Designing a minibinder against an annelid CS domain-containing protein

The target is a CS domain-containing protein from Annelida, possibly a single domain of it: MANDRHLPSVQWAQRKDKLYLTINVEDCKDPTIKLEQNSLHFEGVGNKEALHYDITIEFYGDVDPEKSKHVVLPRHIQFVVYKKESGPFWPRLLKDKTKVHWLKTDFDKWRDEDDSDVDESKDFAFEDMMNNMGSYKGPEEDMADDERDSDDEG

The starting design is a 90-residue minibinder: SHGGLTAEEIIKMLIKDLEIVKKTADRRELIRLLRAYIRIIEINASKASGLEREQLEGLANYVRRNVDKLQRGKDPKRVIERMLDVLKNA

Predicted starting complex, target first:
């Protein structure tokens, strides 16, 4: 069916070891989410089943799909995407330098690079919330048992 | 929304005011400016709903964290420059 495909609004913030992404699609039921080493593909129907959304986000650097998590919520989809290597902040989210209208700063989660390790309590609370909501949709289920000894103190 | 200012409109206003304060980079002047913006943002958030309200609330939290940095002794010029970089790319 030749339907218009819409770009969702996306917000982002980062840490040395991870990205926080929010895809703002309301009431998204059973979206297709494919996280690969250098990209995230999201496709779904939302906004009272009226709009078809389709976006591929190509990252500046590599990420770890098996460690990364997401949860589908009524107002948006929230992601914690772990960088493949912890290190200096990325200069931008996207591989391409071109500014795009669909991408915005997540001011609530935003930290400057010299602040990234000062207060991690909100980060842990957010990740605990995601785990407790049980909306795990990635390849990580078996990794959770293996990752208990591999603390990420980022 | 209900005819209040959007996050985008407030960001444009804040950028202009930060460029002015940057010339002197006075700590007390900057804190006063940012606290005024927190009030403006919160008033407009109360008039908004949905995603716009969430964006305004996040912006207020971001500005509040920068007031905290200034109160802890962070260099006002550096705080202004980082805020301008973030806001201009928002």
């Amino acid at each position: 069916m030749a339907n218009d495909r819409h770009l969702p609004s996306v917000q982002w913030a980062q840490r040395k070891d991870k990205l926080y992404l929010t895809i703002n699609v309301e009431d998204c039921k059973d979206p297709t989410i494919k996280l690969e080493q250098n990209s995230l593909h999201f496709e779904g129907v939302g906004n009272k089943e009226a709009l078809h959304y389709d976006i591929t986000i190509e990252f500046y650097g590599d990420v770890d799909p098996e460690k990364s998590k997401h949860v589908v919520l009524p107002r948006h989809i929230q992601f914690v995407v772990y960088k493949k290597e912890s290190g200096p902040f990325w200069p931008r989210l996207l591989k391409d330098k071109t500014k795009v209208h669909w991408l915005k700063t997540d001011f609530d989660k935003w930290r400057d690079e010299d602040d990234s390790d000062v207060d991690e309590s909100k980060d842990f609370a957010f990740e605990d919330m995601m785990n407790n909501m049980g909306s795990y949709k990635g390849p990580e289920e078996d990794m959770a048992d293996d990752e208990r000894d591999s603390d990420d103190e980022g | 929304s209900h005819g209040g200012l959007t996050a985008e409109e407030i960001i444009k206003m804040l950028i202009k005011d930060l460029e002015i304060v940057k010339k002197t980079a006075d700590r007390r002047e900057l804190i006063r400016l940012l606290r005024a913006y927190i009030r403006i943002i919160e008033i407009n958030a109360s008039k908004a709903s949905g995603l716009e309200r969430e964006q305004l609330e996040g912006l207020a939290n971001y500005v509040r964290r920068n007031v905290d940095k200034l109160q802890r002794g962070k260099d006002p010029k550096r705080v202004i420059e980082r805020m301008l970089d973030v806001l201009k790319n928002a």

All structures and binding effects here are computed predictions, which only experiments could confirm.

We begin with Leu51Phe, in the binder's third helix, where the leucine rests against the target's Asn24. The modelled interaction is essentially unchanged. Phenylalanine keeps that contact and also reaches the target's Gln11, but a larger hydrophobic group probably has little to gain from these polar neighbors. The starting design remains our reference, the best design so far and the one each mutant is built on.

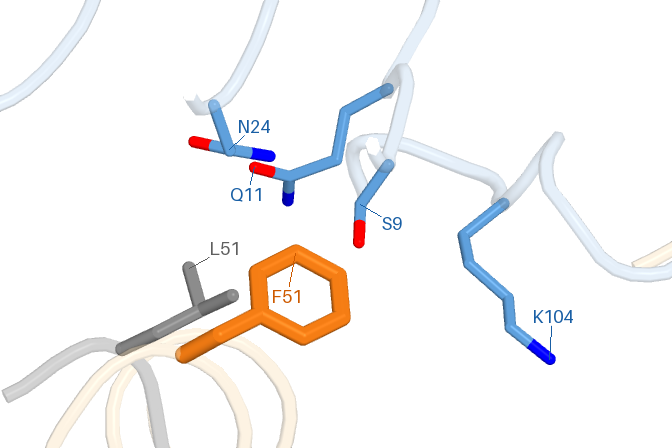
Leu51Phe, with the old side chain in gray, the new one in orange, and the target's Ser9, Gln11, Asn24 and Lys104 in blue. Only one of the repeated predictions is pictured each time, with dashes for its possible hydrogen bonds; some don't hold up in repeat predictions, and the text doesn't count them.

Now take Val86Leu, in the fourth helix. The valine lies against the target's aromatic Phe107 and Trp110. This mutant is favored by the calculation. Leucine touches the same rings, and its extra carbon may fill the space beside them more snugly, even though the binder's Tyr62 loses contact with Trp110. We carry Leu86 forward in the reference.

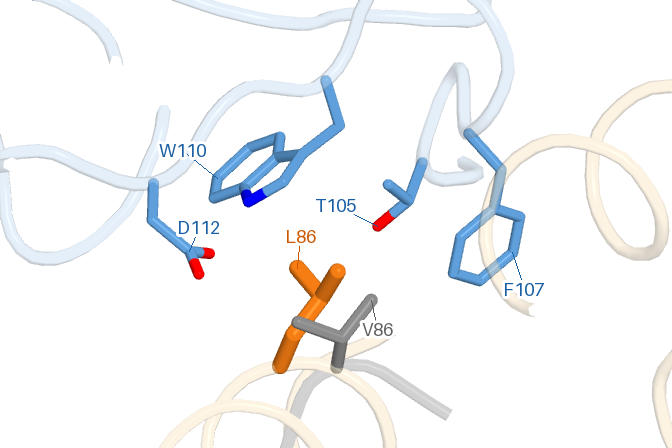
Val86Leu beside the target's Thr105, Phe107, Trp110 and Asp112.

Ala90Met changes the binder's C-terminal residue, where the alanine also touches the target's Phe107. The result is a predicted loss. Methionine gives up that contact and only grazes the target's Trp12, Lys99 and Thr105, while the salt bridge from the binder's Glu54 to the target's Arg75 disappears. The longer side chain seems unable to settle where alanine sits, and we leave it behind.

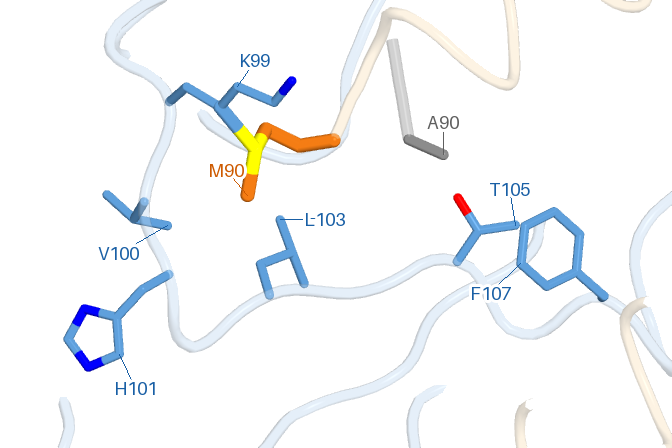
Ala90Met with target residues including Lys99, Thr105 and Phe107.

With Leu51Glu, a negative charge replaces the leucine next to the target's Asn24. The calculation shows no real preference. Glutamate stays against Asn24 and hydrogen bonds to the target's Ser9. Elsewhere, the binder's Leu86 meets the target's Thr105, and the backbone of its Ala90 bonds to the target's Lys99. The new hydrogen bonds may simply replace bonds to water. The reference keeps Leu51.

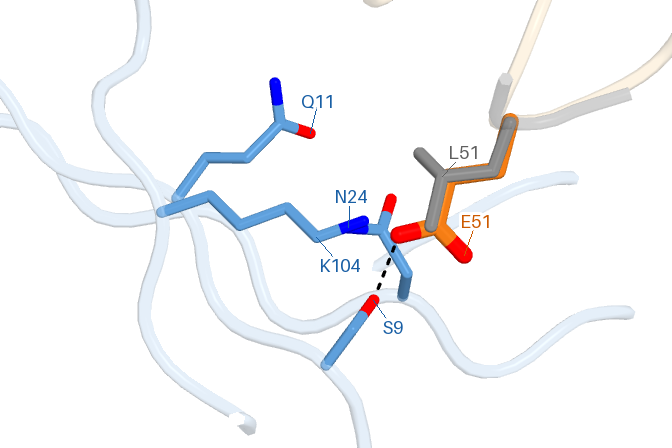
Leu51Glu near the target's Ser9, Gln11, Asn24 and Lys104.

One turn along the third helix is Gln55Tyr. The glutamine only brushes the target's Gln11 and Lys104. Here the modelled interaction gets stronger. Tyrosine lies against the target's Lys104 and Phe107, and the binder's Leu86 gains contact with the target's Thr105. A broad ring suits both the hydrocarbon stem of a lysine and another aromatic ring, which plausibly explains the gain. Tyr55 joins Leu86 in the reference.

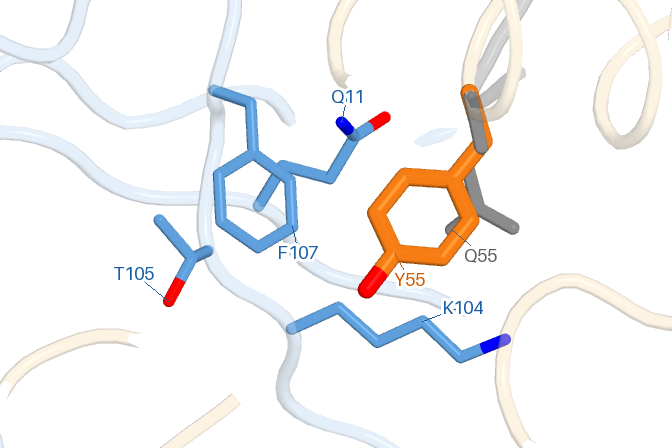
Gln55Tyr with the target's Gln11, Lys104, Thr105 and Phe107.

The next mutant pairs Asp26Glu with Leu59Phe. Asp26 is in a binder loop with no lasting target contact, while Leu59, in the third helix, touches the target's Phe107. Predicted binding stays about level. Glu26 still has no steady partner and Phe59 still meets Phe107, so the pair appears to add nothing new. Neither mutation is kept.

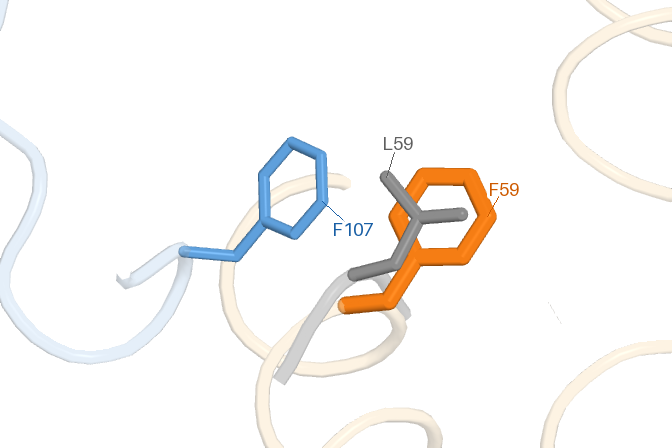
Leu59Phe, from the double mutant, beside the target's Phe107.

Consider Leu59Pro together with Leu86Asp. Both leucines contact the target's Phe107, and Leu86 also touches its Thr105 and Trp110. The predicted loss is large, and the binder can no longer be placed reliably on the target, so we have no new contacts to read. Proline tends to break helices, and aspartate would bring a charge against aromatic rings. Either could be responsible, and we discard both.

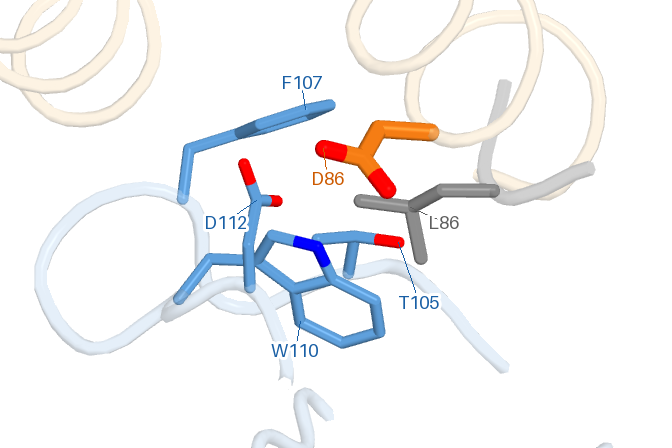
Leu86Asp with the target's Thr105, Phe107, Trp110 and Asp112.

What about Leu59Phe alone, again replacing the leucine that touches the target's Phe107? It comes out neutral in the calculation. The new ring keeps that contact, while the binder's Ala90 exchanges its own contact with Phe107 for a backbone hydrogen bond to the target's Lys99. Leucine apparently supplies enough hydrophobic surface already, and it stays.

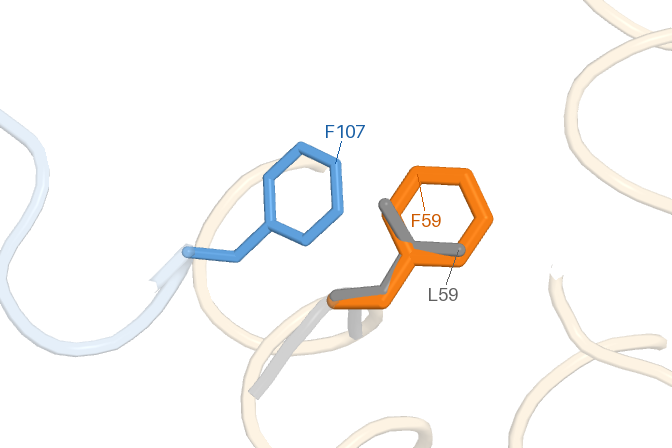
Leu59Phe as a single mutation, next to the target's Phe107.

Over in the first helix, Ile11Arg replaces another side chain that leans on the target's Phe107. The modelled interaction gets weaker. Arginine finds no stable contact with the target, so the likely cost is the removal of some nonpolar cover from that ring with nothing in return. The reference retains Ile11.

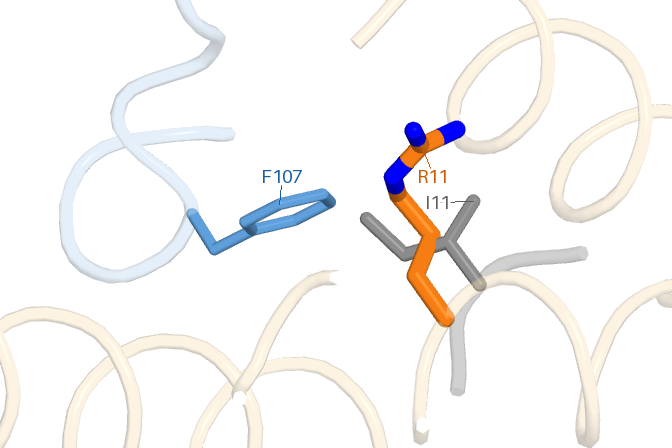
Ile11Arg and the target's Phe107.

Now we combine Lys16Arg and Ala90Gln. Lys16, in the first helix, has no persistent target contact, and Ala90 sits against the target's Phe107. This pair brings a predicted gain. Arg16 makes no steady contact either, and Gln90 maintains the contact with Phe107. Its location makes glutamine the more tempting explanation, but the contacts do not account for the gain, and neither mutation is tested alone. Both enter the reference.

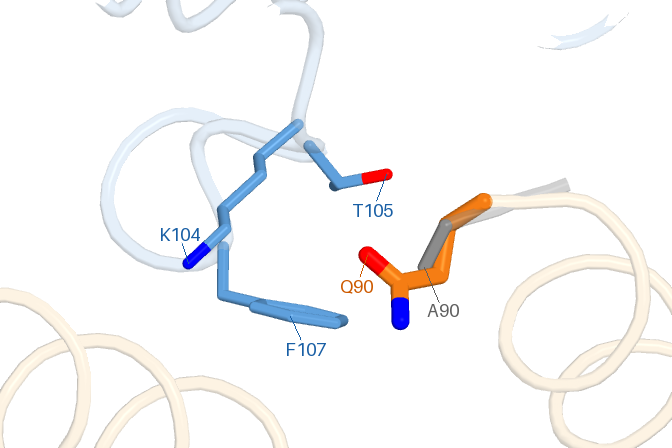
Ala90Gln near the target's Lys104, Thr105 and Phe107.

Gln90Leu exchanges that glutamine, which touches the target's Phe107, for a nonpolar residue. The calculation disfavors it. Leucine still meets Phe107, and its backbone bonds to the target's Lys99. However, the binder's Ile11 leaves Phe107, and its Arg65 loses both a hydrogen bond to the target's Asp108 backbone and its packing against the target's Arg111. As with methionine, a bulky hydrophobic end seems to unsettle contacts elsewhere. We keep Gln90.

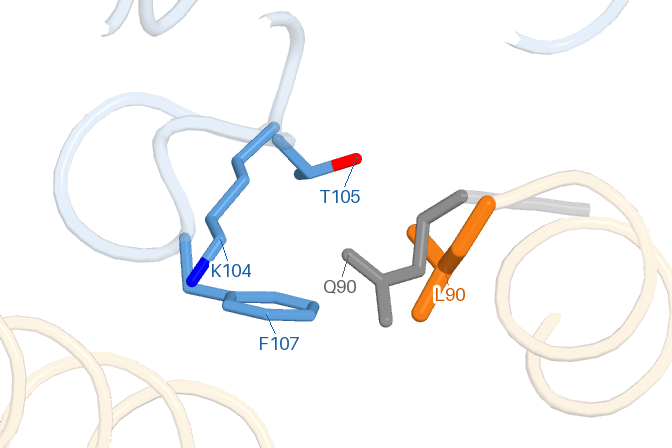
Gln90Leu with the target's Lys104, Thr105 and Phe107.

Gln90Asp puts a shorter, acidic side chain in place of the same glutamine beside the target's Phe107. There is no appreciable predicted change. Aspartate holds the Phe107 contact, hydrogen bonds to the side chain and backbone of the target's Thr105, and bonds through its own backbone to the target's Lys99. The cost of taking water away from a charged group may offset these bonds. The reference stays as it is.

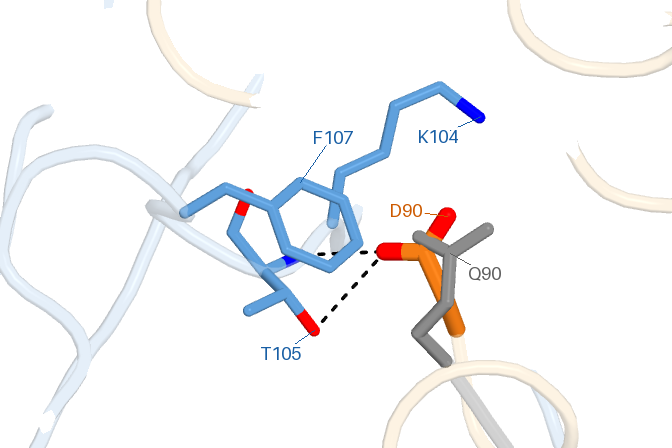
Gln90Asp alongside the target's Lys104, Thr105 and Phe107.

Back in the third helix, Leu59Met offers a more flexible side chain where leucine meets the target's Phe107. The modelled interaction holds steady. Methionine touches the same ring, as phenylalanine does, which suggests that hydrophobic character matters more here than exact shape. Leu59 remains in place.

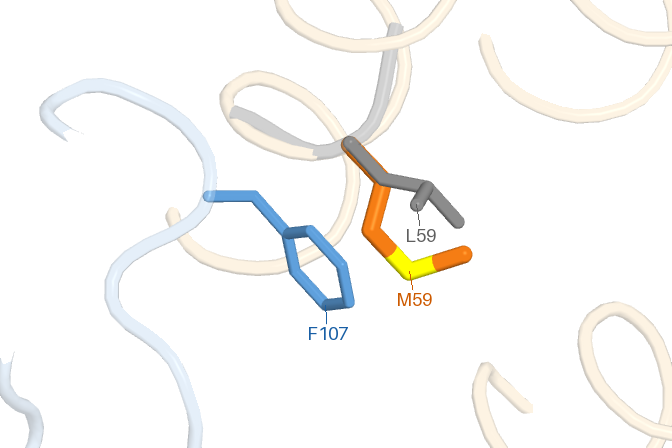
Leu59Met next to the target's Phe107.

Leu51Asp and Gly58Asp add two acids to the third helix. Leu51 contacts the target's Asn24, and Gly58 just skims its Phe107 and Asp108. This mutant is strongly disfavored by the calculation. Asp51 lands near the target's Glu26, while Asp58 presses against Phe107 and Asp108, with the target's Asp106 also close. The binder's Asn61 and Arg65 lose their hydrogen bonds to Asp108, and Arg65 no longer rests against the target's Arg111. Charge repulsion and crowding are both plausible, though we cannot divide the cost between the mutations. Neither goes forward.

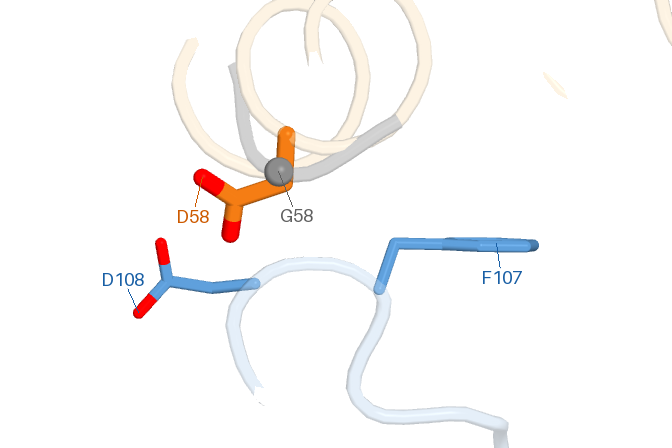
Gly58Asp beside the target's Phe107 and Asp108.

Another pair is Gly58Trp with Arg82Tyr. The glycine lightly touches the target's Phe107 and Asp108. Arg82, in the fourth helix, lies against the target's Asp112 and forms a salt bridge with its Asp114. The modelled interaction gets much weaker. Trp58 contacts the target's Gln11 and Asp108, and Tyr82 touches Asp112 and Asp114 but cannot form a salt bridge. The binder's Asn61 and Arg65 lose the same contacts as in the previous mutant. Added bulk, lost charge or both could be the cause, and the reference is unchanged.

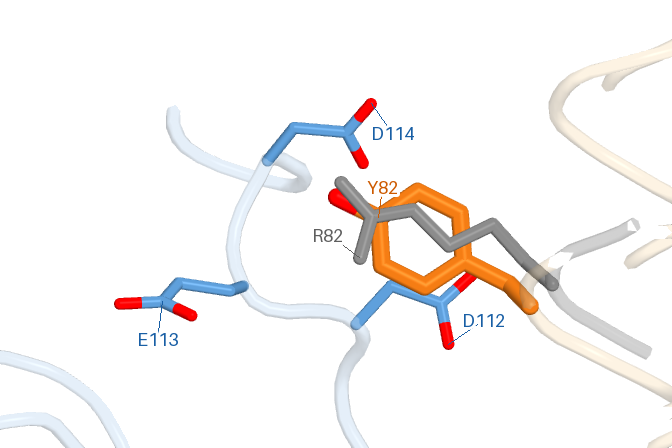
Arg82Tyr with the target's Asp112, Glu113 and Asp114.

Now take Gly58Trp by itself, replacing only the glycine that skims the target's Phe107 and Asp108. We again see a large predicted loss. Tryptophan contacts the target's Gln11, Phe107 and Asp108, yet the binder's Asn61 and Arg65 lose their bonds to Asp108, and Arg65 its packing against the target's Arg111. So this mutation is sufficient for the loss, and the effect of Arg82Tyr alone remains unknown. Glycine probably lets the helix approach closely enough for its neighbors to bond, and we keep it.

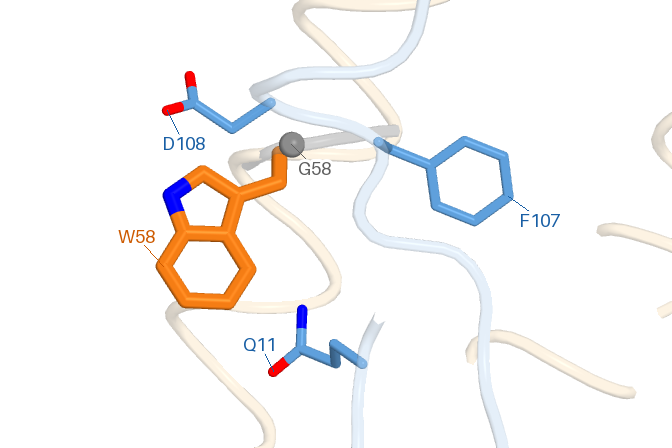
Gly58Trp among the target's Gln11, Phe107 and Asp108.

The best design overall therefore carries Lys16Arg, Gln55Tyr, Val86Leu and Ala90Gln. The calculation favors it over the starting design by a wide margin, and its interface is predicted with confidence.

Its sequence is: SHGGLTAEEIIKMLIRDLEIVKKTADRRELIRLLRAYIRIIEINASKASGLEREYLEGLANYVRRNVDKLQRGKDPKRVIERMLDLLKNQ

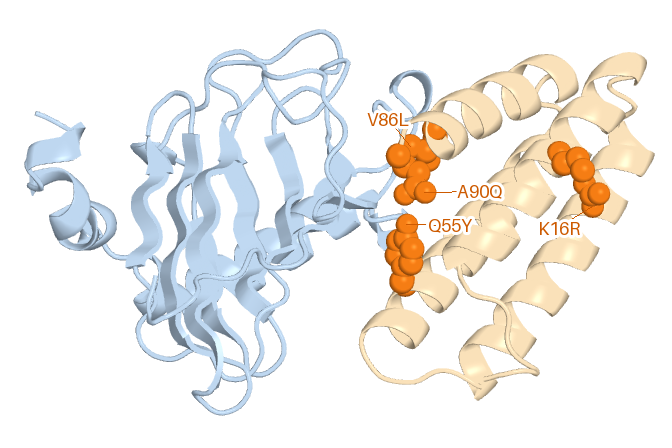
The whole final complex, with the target in pale blue, the binder in pale orange, and side chains that differ from the start as orange spheres.

So what does this target want from a binder? Above all, the predictions favor a hydrophobic surround for the target's Phe107, built from the binder's Ile11, Tyr55, Leu59, Tyr62, Leu86 and Leu87. They prefer tyrosine to glutamine at 55 and leucine to valine at 86, while leucine, phenylalanine and methionine serve about equally at 59. At binder position 90, polar glutamine or aspartate fares well, and position 51 accepts leucine, phenylalanine or glutamate.

Around that center, the favored design keeps glycine at 58, with Asn61 and Arg65 hydrogen bonding to the target's Asp108 and the nearby backbone. Its positively charged Lys69, Lys74, Arg78 and Arg82 face the target's acidic Asp112, Asp114 and Asp115, and its Glu54 pairs with the target's Arg75, although no mutant isolates these salt bridges. The predictions argue against arginine at binder position 11, methionine or leucine at 90, and bulk at 58. On the less certain evidence of paired mutations, they also discourage an acid at 58, proline at 59 and a negative charge at 86.